The target was a DUF2267 domain-containing protein from Desulfocurvibacter africanus.

Target sequence: MNFSQFVQRVQERSSAPSREASTTAAISVLTTLSERISRGQRLNLSAQLPNELKPPFMTDDRQEGFGVEEFVRRVQGRCGVEHDEAAALSRAVLGTLNEAIAPGEIDDVASELPKEFDSLLSGNA

Starting binder: DDRQEDIYLAARALENMLENLLNGSGKGRYDEEEREREIDKIIRMLRFLLEELREEEEEEEEEQ

Computed backbone of the complex, before any changes:
């Protein structure tokens, strides 16, 4: 899946009003995900994504241990949207991520996350 | 070139994140220390995109 297709799928899965808003959502959610997962998983995901979506995973920051509420709040701040829209955008981007990566890779990502993250990942199937 | 447009769109998204940080993204509860870390992260992501653009320009030159 290339960058254009990724952004289009995010827009189709969400109420984002434009390609620009969908790109902001994609990068915002992936940045937030990268902060919560291990460096090894960041590299694995980066290798399966178009170049324009690699930056969130390449910053080499320490892995943080936040829960789903903080995840959504970070997405909310980054996108400049209300809480329910941030949650919806998170599900749309993570669903598109699942489509873009090899089968079973999303399960490896999920294994690094507390079960409360199932609310953001369950719509991916 | 469509790739240059894609890199530009990704850079615009990073600018939007920065704008949201500065203009009332208090919804994200950014204090001063978190704001500084966010700016640094955005800058590092922008640097990565610029390096990808340079690499693509080099690849295009080799093909020609």
């Amino acid at each position: 899946m290339n960058f254009s297709q990724f952004v289009q799928r995010v827009q189709e899965r969400s109420s984002a009003p434009s390609r620009e808003a969908s790109t902001t959502a994609a990068i915002s959610v992936l940045t937030t995900l990268s902060e919560r997962i291990s460096r090894g998983q960041r590299l694995n995901l980066s290798a399966q994504l178009p170049n324009e979506l690699k930056p969130p995973f390449m910053t080499d920051d320490r892995q943080e241990g936040f829960g789903v509420e903080e995840f959504v709040r970070r997405v909310q701040g980054r996108c400049g949207v209300e809480h329910d829209e941030a949650a919806a955008l998170s599900r749309a981007v993570l669903g598109t991520l699942n489509e873009a990566i090899a089968p079973g890779e999303i399960d490896d990502v999920a294994s690094e996350l507390p079960k409360e993250f199932d609310s953001l990942l369950s719509g991916n199937a | 070139d469509d790739r240059q447009e894609d890199i530009y769109l990704a850079a615009r998204a990073l600018e939007n994140m920065l704008e949201n940080l500065l203009n009332g993204s208090g919804k994200g509860r950014y204090d001063e220390e978190e704001r500084e870390r966010e700016i640094d992260k955005i800058i590092r992501m922008l640097r990565f995109l610029l390096e990808e653009l340079r690499e693509e320009e080099e690849e295009e030159e080799e093909e020609q």

Every structure and every verdict on binding here came from computation, with nothing measured experimentally.

The first step made four replacements in the binder: D6V, R12H, K41H and L49F. On helix 1, Asp6 lay against target Phe3 and Glu52, and Arg12 formed a salt bridge with target Glu20. On helix 2, Lys41 paired with target Glu35 and Asp61, and Leu49 rested on target Pro55. The modelled interface deteriorated. Val6 and Phe49 kept their neighbours, but neither histidine preserved a salt bridge, so the loss of positive charge facing acidic residues was a likely cause.

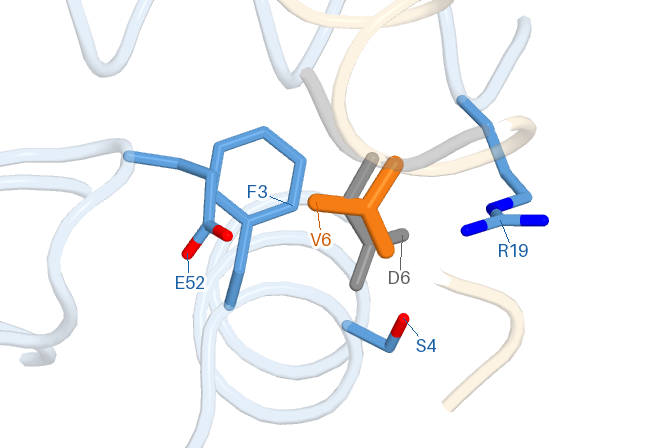
D6V beside target Phe3 and Glu52, with the old side chain gray, the new one orange and target residues blue. In every panel, a dashed line is a polar contact in that particular model; some don't hold up in repeat predictions, and the text doesn't count them.

The next step, again from the starting design, combined D6I, A13Y, Y30K and E52S. Binder Asp6 touched target Phe3 and Glu52, Ala13 sat against target Thr23 and Thr24, loop residue Tyr30 grazed target Arg74 and Gly77, and binder Glu52 hydrogen-bonded to target Asn51. This was a far poorer predicted binder. It could not be placed reliably on the target, so crowding by tyrosine in an alanine's space remained only a guess.

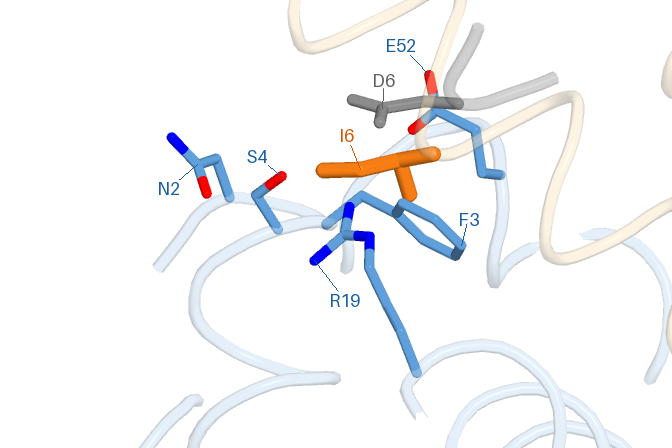
D6I near target Phe3 and Glu52, with the variant laid onto the earlier design's pose.

Then came R3K, D6N, G26Q and R37K. Binder Arg3 brushed target Glu52, Asp6 held its negative charge near that same glutamate, and Gly26 and Arg37 had no lasting contacts. The modelled interface improved, and this design became the current lead. Asn6 stayed against target Phe3 and Glu52 and hydrogen-bonded to target Ser4. Relief of charge repulsion seemed a reasonable explanation, though all four replacements were carried forward together.

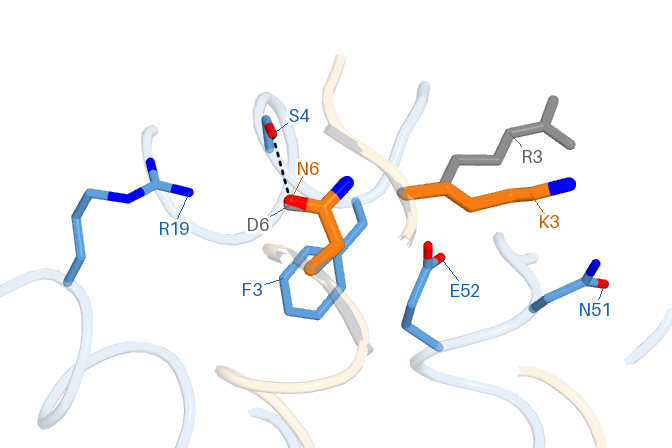
D6N and R3K with target Phe3, Ser4, Asn51 and Glu52.

N6L, N20S, R29Y and M45F were applied to that lead. Binder Asn6 bonded to target Ser4, Asn20 to the backbone of target Arg78 and Cys79, and Arg29 to that of target Arg73, while Met45 covered target Pro55 and Pro56. The variant underperformed in silico by a wide margin. Phe45 additionally reached target Ile27 and Thr31, but all those hydrogen bonds vanished, as did the salt bridge from binder Arg44 to target Asp61. Extra nonpolar contact apparently could not repay the polar losses.

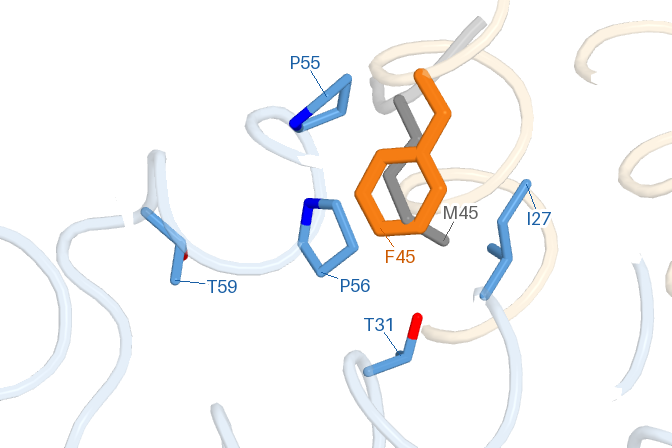
M45F among target Ile27, Thr31, Pro55 and Pro56.

Two helix 2 replacements followed, E34L and E52Q. Binder Glu34 only skimmed target Arg73, and binder Glu52 leaned on target Asn51. The prediction was essentially unchanged, and neither was kept. Leu34 found no partner, while Gln52 bonded to the backbone of target Asn51, perhaps too near the exposed rim to matter.

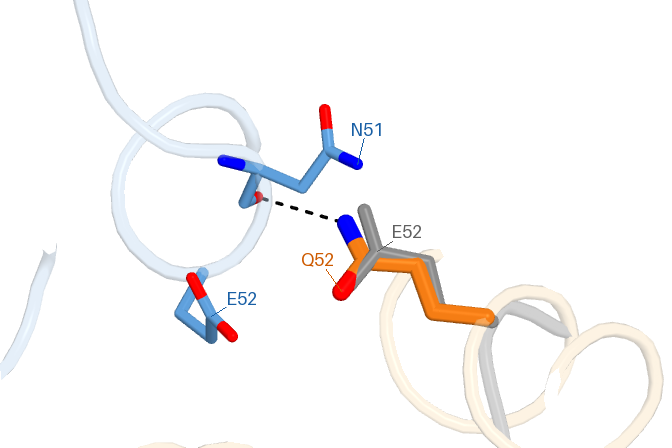
Binder E52Q next to target Asn51 and Glu52.

On helix 1, I7D and M17R were tried together. Binder Ile7 lightly touched target Glu52, and Met17 lay across target Ile27, Ser28 and Arg78. A poorer predicted binder resulted. Arg17 gained a hydrogen bond to target Thr31 but sat close to target Arg78, and Asp7 approached target Glu52. Either pairing of like charges could have been responsible.

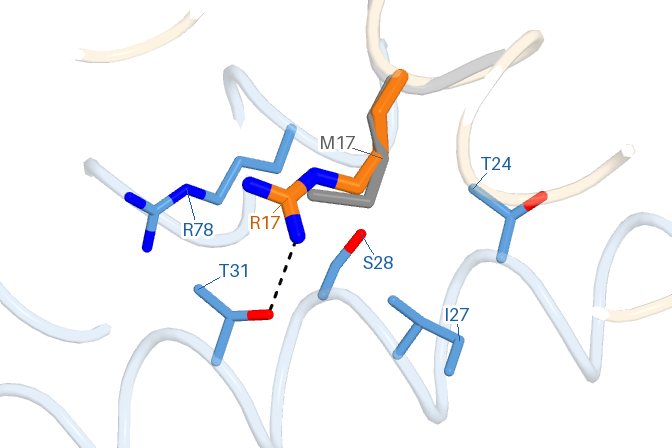
M17R with target Ile27, Ser28, Thr31 and Arg78.

Another step brought L9V, M17F, E34Q and L49F. Binder Leu9 spanned target Phe3, Arg19, Glu20 and Thr23, and Met17 occupied its patch around target Ser28; Glu34 was near target Arg73, and Leu49 met target Pro55. The modelled interface deteriorated. The shorter Val9 no longer reached target Arg19 or Glu20, and Phe17 lost target Ser28, suggesting a looser fit along helix 1.

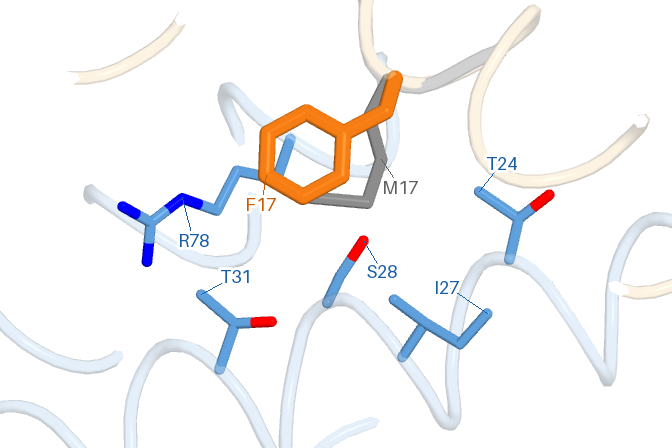
M17F with target Ile27, Ser28 and Arg78.

D1N, L9M, N20I and R44K came next. Binder Asp1 bonded to target Ser4, Leu9 lay between target Phe3 and Glu20, Asn20 held the target backbone at Arg78 and Cys79, and Arg44 engaged target Thr59 and Asp61. The variant performed on a par with the current lead in silico and was set aside. Asn1 and Lys44 disengaged, Met9 kept only target Phe3 and Thr23, and Ile20 rested on target Cys79 and Gly80. The contacts did not explain why these losses were tolerated.

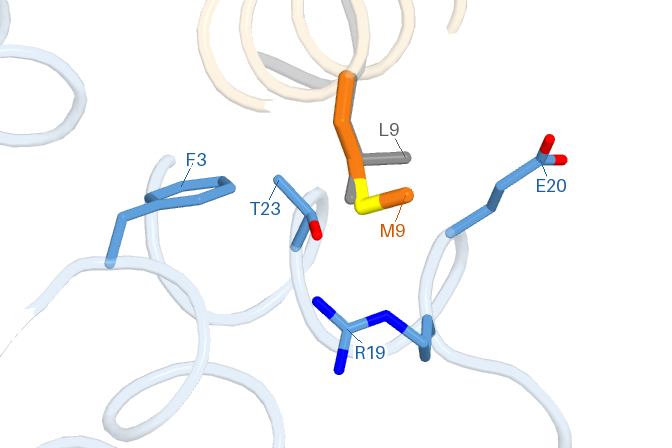
L9M among target Phe3, Arg19, Glu20 and Thr23.

K3L and R44N replaced a binder lysine that grazed target Asn51 and Glu52 and the arginine that held target Thr59 and Asp61. Predicted binding stayed about level, leaving the current lead in place. Leu3 remained marginal and Asn44 made no stable contact, which suggested that the Arg44 salt bridge was dispensable, as solvent-exposed ion pairs often are.

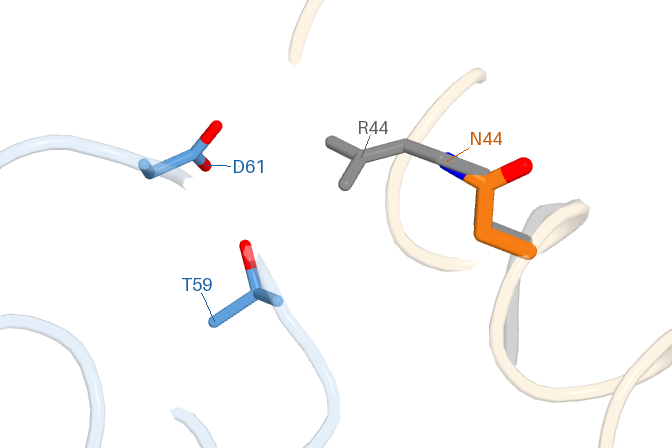
R44N opposite target Thr59 and Asp61.

The following step paired E38L with F48Y on helix 2. Binder Glu38 formed a salt bridge with target Arg78 while lying near target Glu35, and Phe48 covered target Lys54, Pro55 and Met58. The modelled interface held steady, and the pair was not adopted. Tyr48 kept the same neighbours, and Leu38 lay against target Arg78. Removing an attraction and a repulsion together may have evened out.

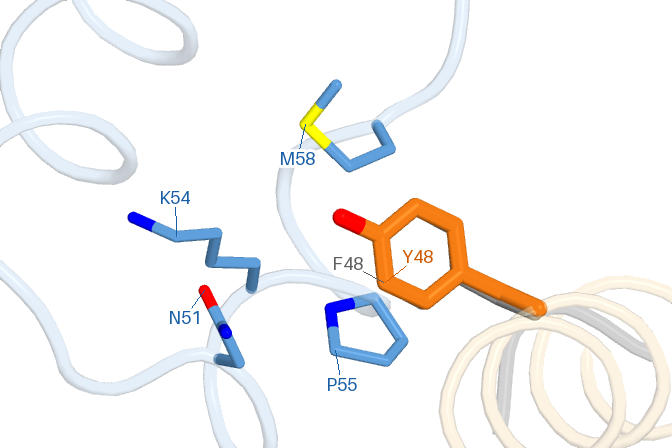
F48Y against target Lys54, Pro55 and Met58.

N6D and R29S altered the binder asparagine beside target Ser4 and Glu52 and the loop arginine bonded to the backbone of target Arg73. This design underperformed in silico. Ser29 lost touch with the target. Asp6 kept the hydrogen bond to target Ser4 but again faced target Glu52 with a like charge, so any penalty at that position was probably electrostatic.

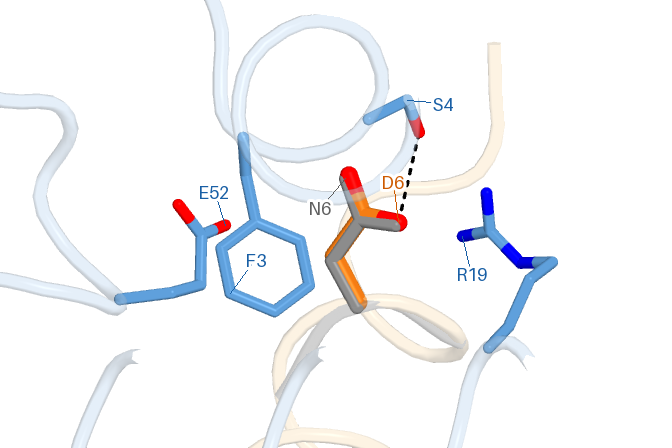
N6D with target Phe3, Ser4 and Glu52.

Y30F and E34Q changed two binder residues with faint contacts, Tyr30 to target Gly77 and Arg78, and Glu34 to target Arg73. There was no appreciable change in predicted binding, and the current lead stood. Neither new side chain settled on the target, so presumably little was lost or gained.

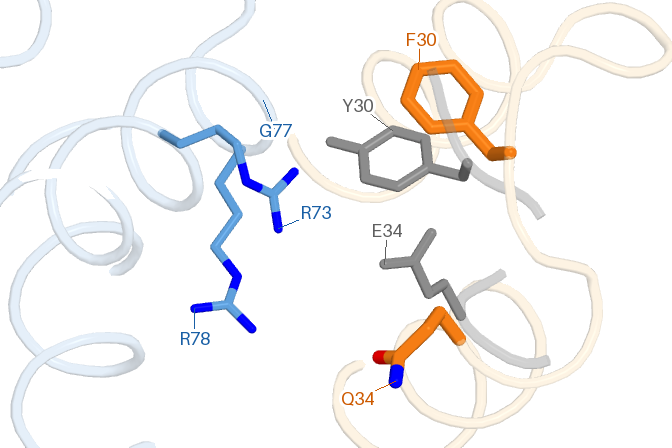
Y30F and E34Q near target Arg73, Gly77 and Arg78.

A13N was then combined with F48Y. Binder Ala13 faced target Thr23 and Thr24, and Phe48 lay over the patch around target Pro55. The modelled interface deteriorated sharply. Asn13 formed a hydrogen bond to target Thr24, while binder Asn16 lost its own bond to that residue. Since Tyr48 kept its contacts and had been tolerated earlier, A13N was the likelier cause, probably by forcing a larger, polar group into a tight space.

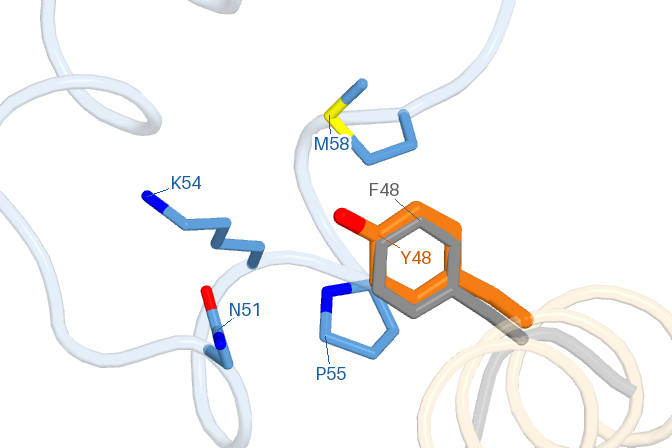
F48Y with target Asn51, Lys54, Pro55 and Met58.

In the next step, M17L accompanied R44N. Binder Met17 touched target Ile27, Ser28 and Arg78, and Arg44 reached target Thr59 and Asp61. The result was a comparable predicted binder, which was not carried forward. Asn44 again made no lasting contact and Leu17 retained only target Arg78, so a medium-sized aliphatic side chain seemed sufficient at position 17.

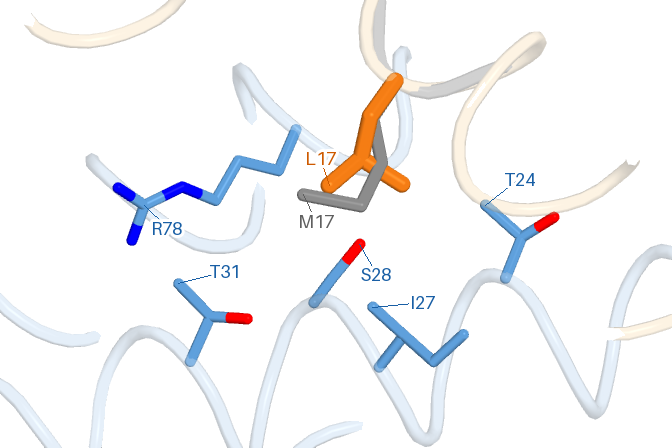
M17L near target Ile27, Ser28 and Arg78.

D1N and R29S followed. Binder Asp1 contacted target Asn2 and Ser4, and Arg29 bonded to the backbone of target Arg73. The variant roughly matched the current lead in silico without displacing it, although both new residues let go of the target. With R29S tolerated here, the earlier setback from N6D and R29S pointed more firmly to the charge at position 6.

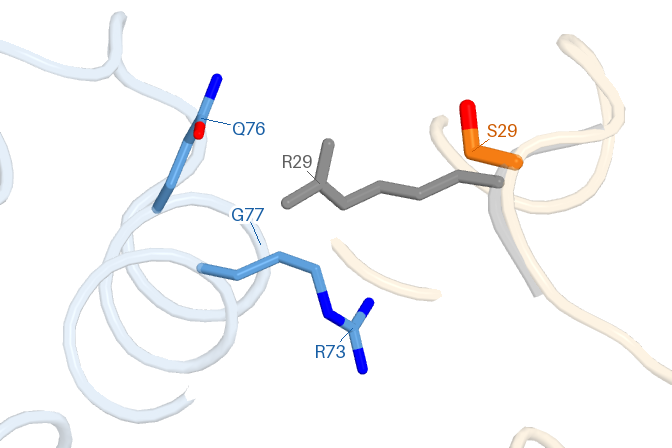
R29S beside target Arg73, Gln76 and Gly77.

A further step introduced N16Y, M17Y, E38Q and L49F. Binder Asn16 hydrogen-bonded to target Thr24, Met17 spanned target Ile27, Ser28 and Arg78, Glu38 paired with that arginine, and Leu49 touched target Pro55. The design was a poorer predicted binder. Tyr16 had no stable partner, Tyr17 lay on target Gly77 and Arg78, Gln38 hydrogen-bonded to the latter, and Phe49 added target Glu52. Binder Leu9 and Ala13 lost target Phe3 and Thr23 respectively, as though the tyrosines had nudged helix 1 out of place.

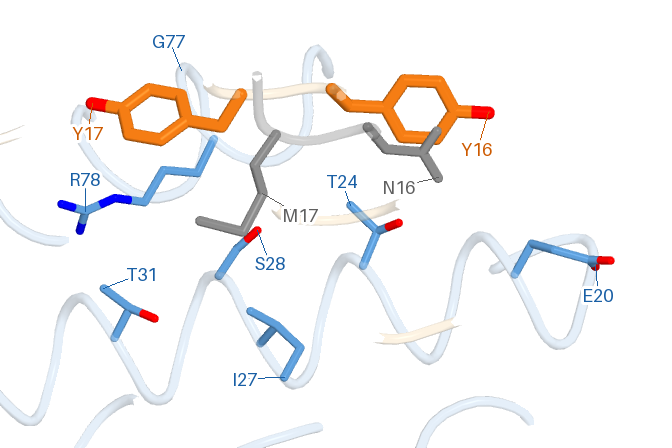
M17Y and N16Y with target Thr24, Ile27, Gly77 and Arg78.

S25P and Y30F both fell in the binder's loop, where Ser25 had no regular contact and Tyr30 brushed target Gly77 and Arg78. The variant outperformed the current lead in silico and replaced it. Pro25 settled on target Gly80, and Phe30 on target Arg73, Arg74 and Gly77. Binder Leu21 also reached target Gly77, and Gln26 hydrogen-bonded to target Gln76. Because Y30F had brought no gain alongside E34Q, proline may have restrained the loop in a shape that let the ring engage, though S25P was never tested alone.

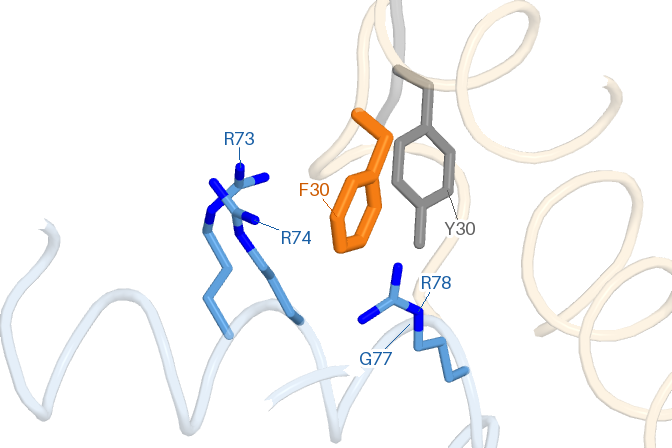
Y30F with target Arg73, Arg74, Gly77 and Arg78.

That design was the best of the run, carrying R3K, D6N, S25P, G26Q, Y30F and R37K. It was a better predicted binder than the starting design, and its interface was modelled with confidence.

Final binder: DDKQENIYLAARALENMLENLLNGPQKGRFDEEEREKEIDKIIRMLRFLLEELREEEEEEEEEQ

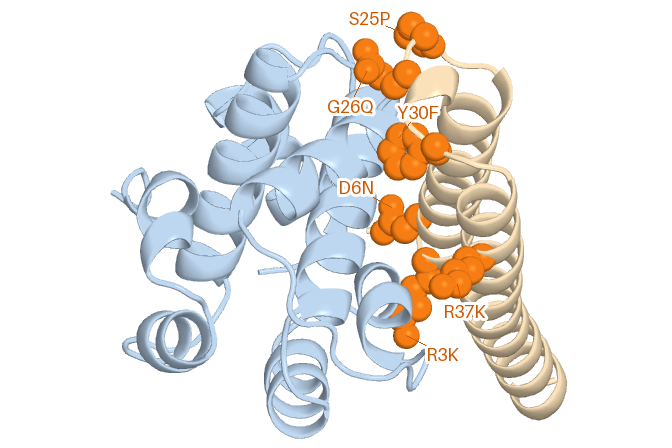
The whole final complex, with the target pale blue, the binder pale orange and side chains that differ from the start as orange spheres.

Taken together, the predictions favored a closely fitted helix 1: neutral Asn6 beside target Glu52, leucine or methionine at position 9 against target Phe3 and Thr23, a small Ala13, and Asn16 bonding to target Thr24. Position 17 suited methionine or leucine near target Arg78. Binder Asn20 held the target backbone, although a variant with isoleucine there was tolerated. On helix 2, the favored designs kept Lys41 between target Glu35 and Asp61, with Met45, an aromatic residue 48 and Leu49 around target Pro55. In the loop, the predictions preferred Pro25 together with Phe30, covering the target from Arg73 to Gly80, whereas binder Asp1, Arg29 and Arg44 appeared replaceable.

The predictions disfavored variants that added like charges near target Glu52 or Arg78, enlarged binder residue 13, put aromatic rings at binder positions 16, 17, 45 or 49, or gave up the salt bridges of Arg12 and Lys41. All of these arrived with other replacements, so the best-supported advice was to keep position 6 free of negative charge and position 13 small.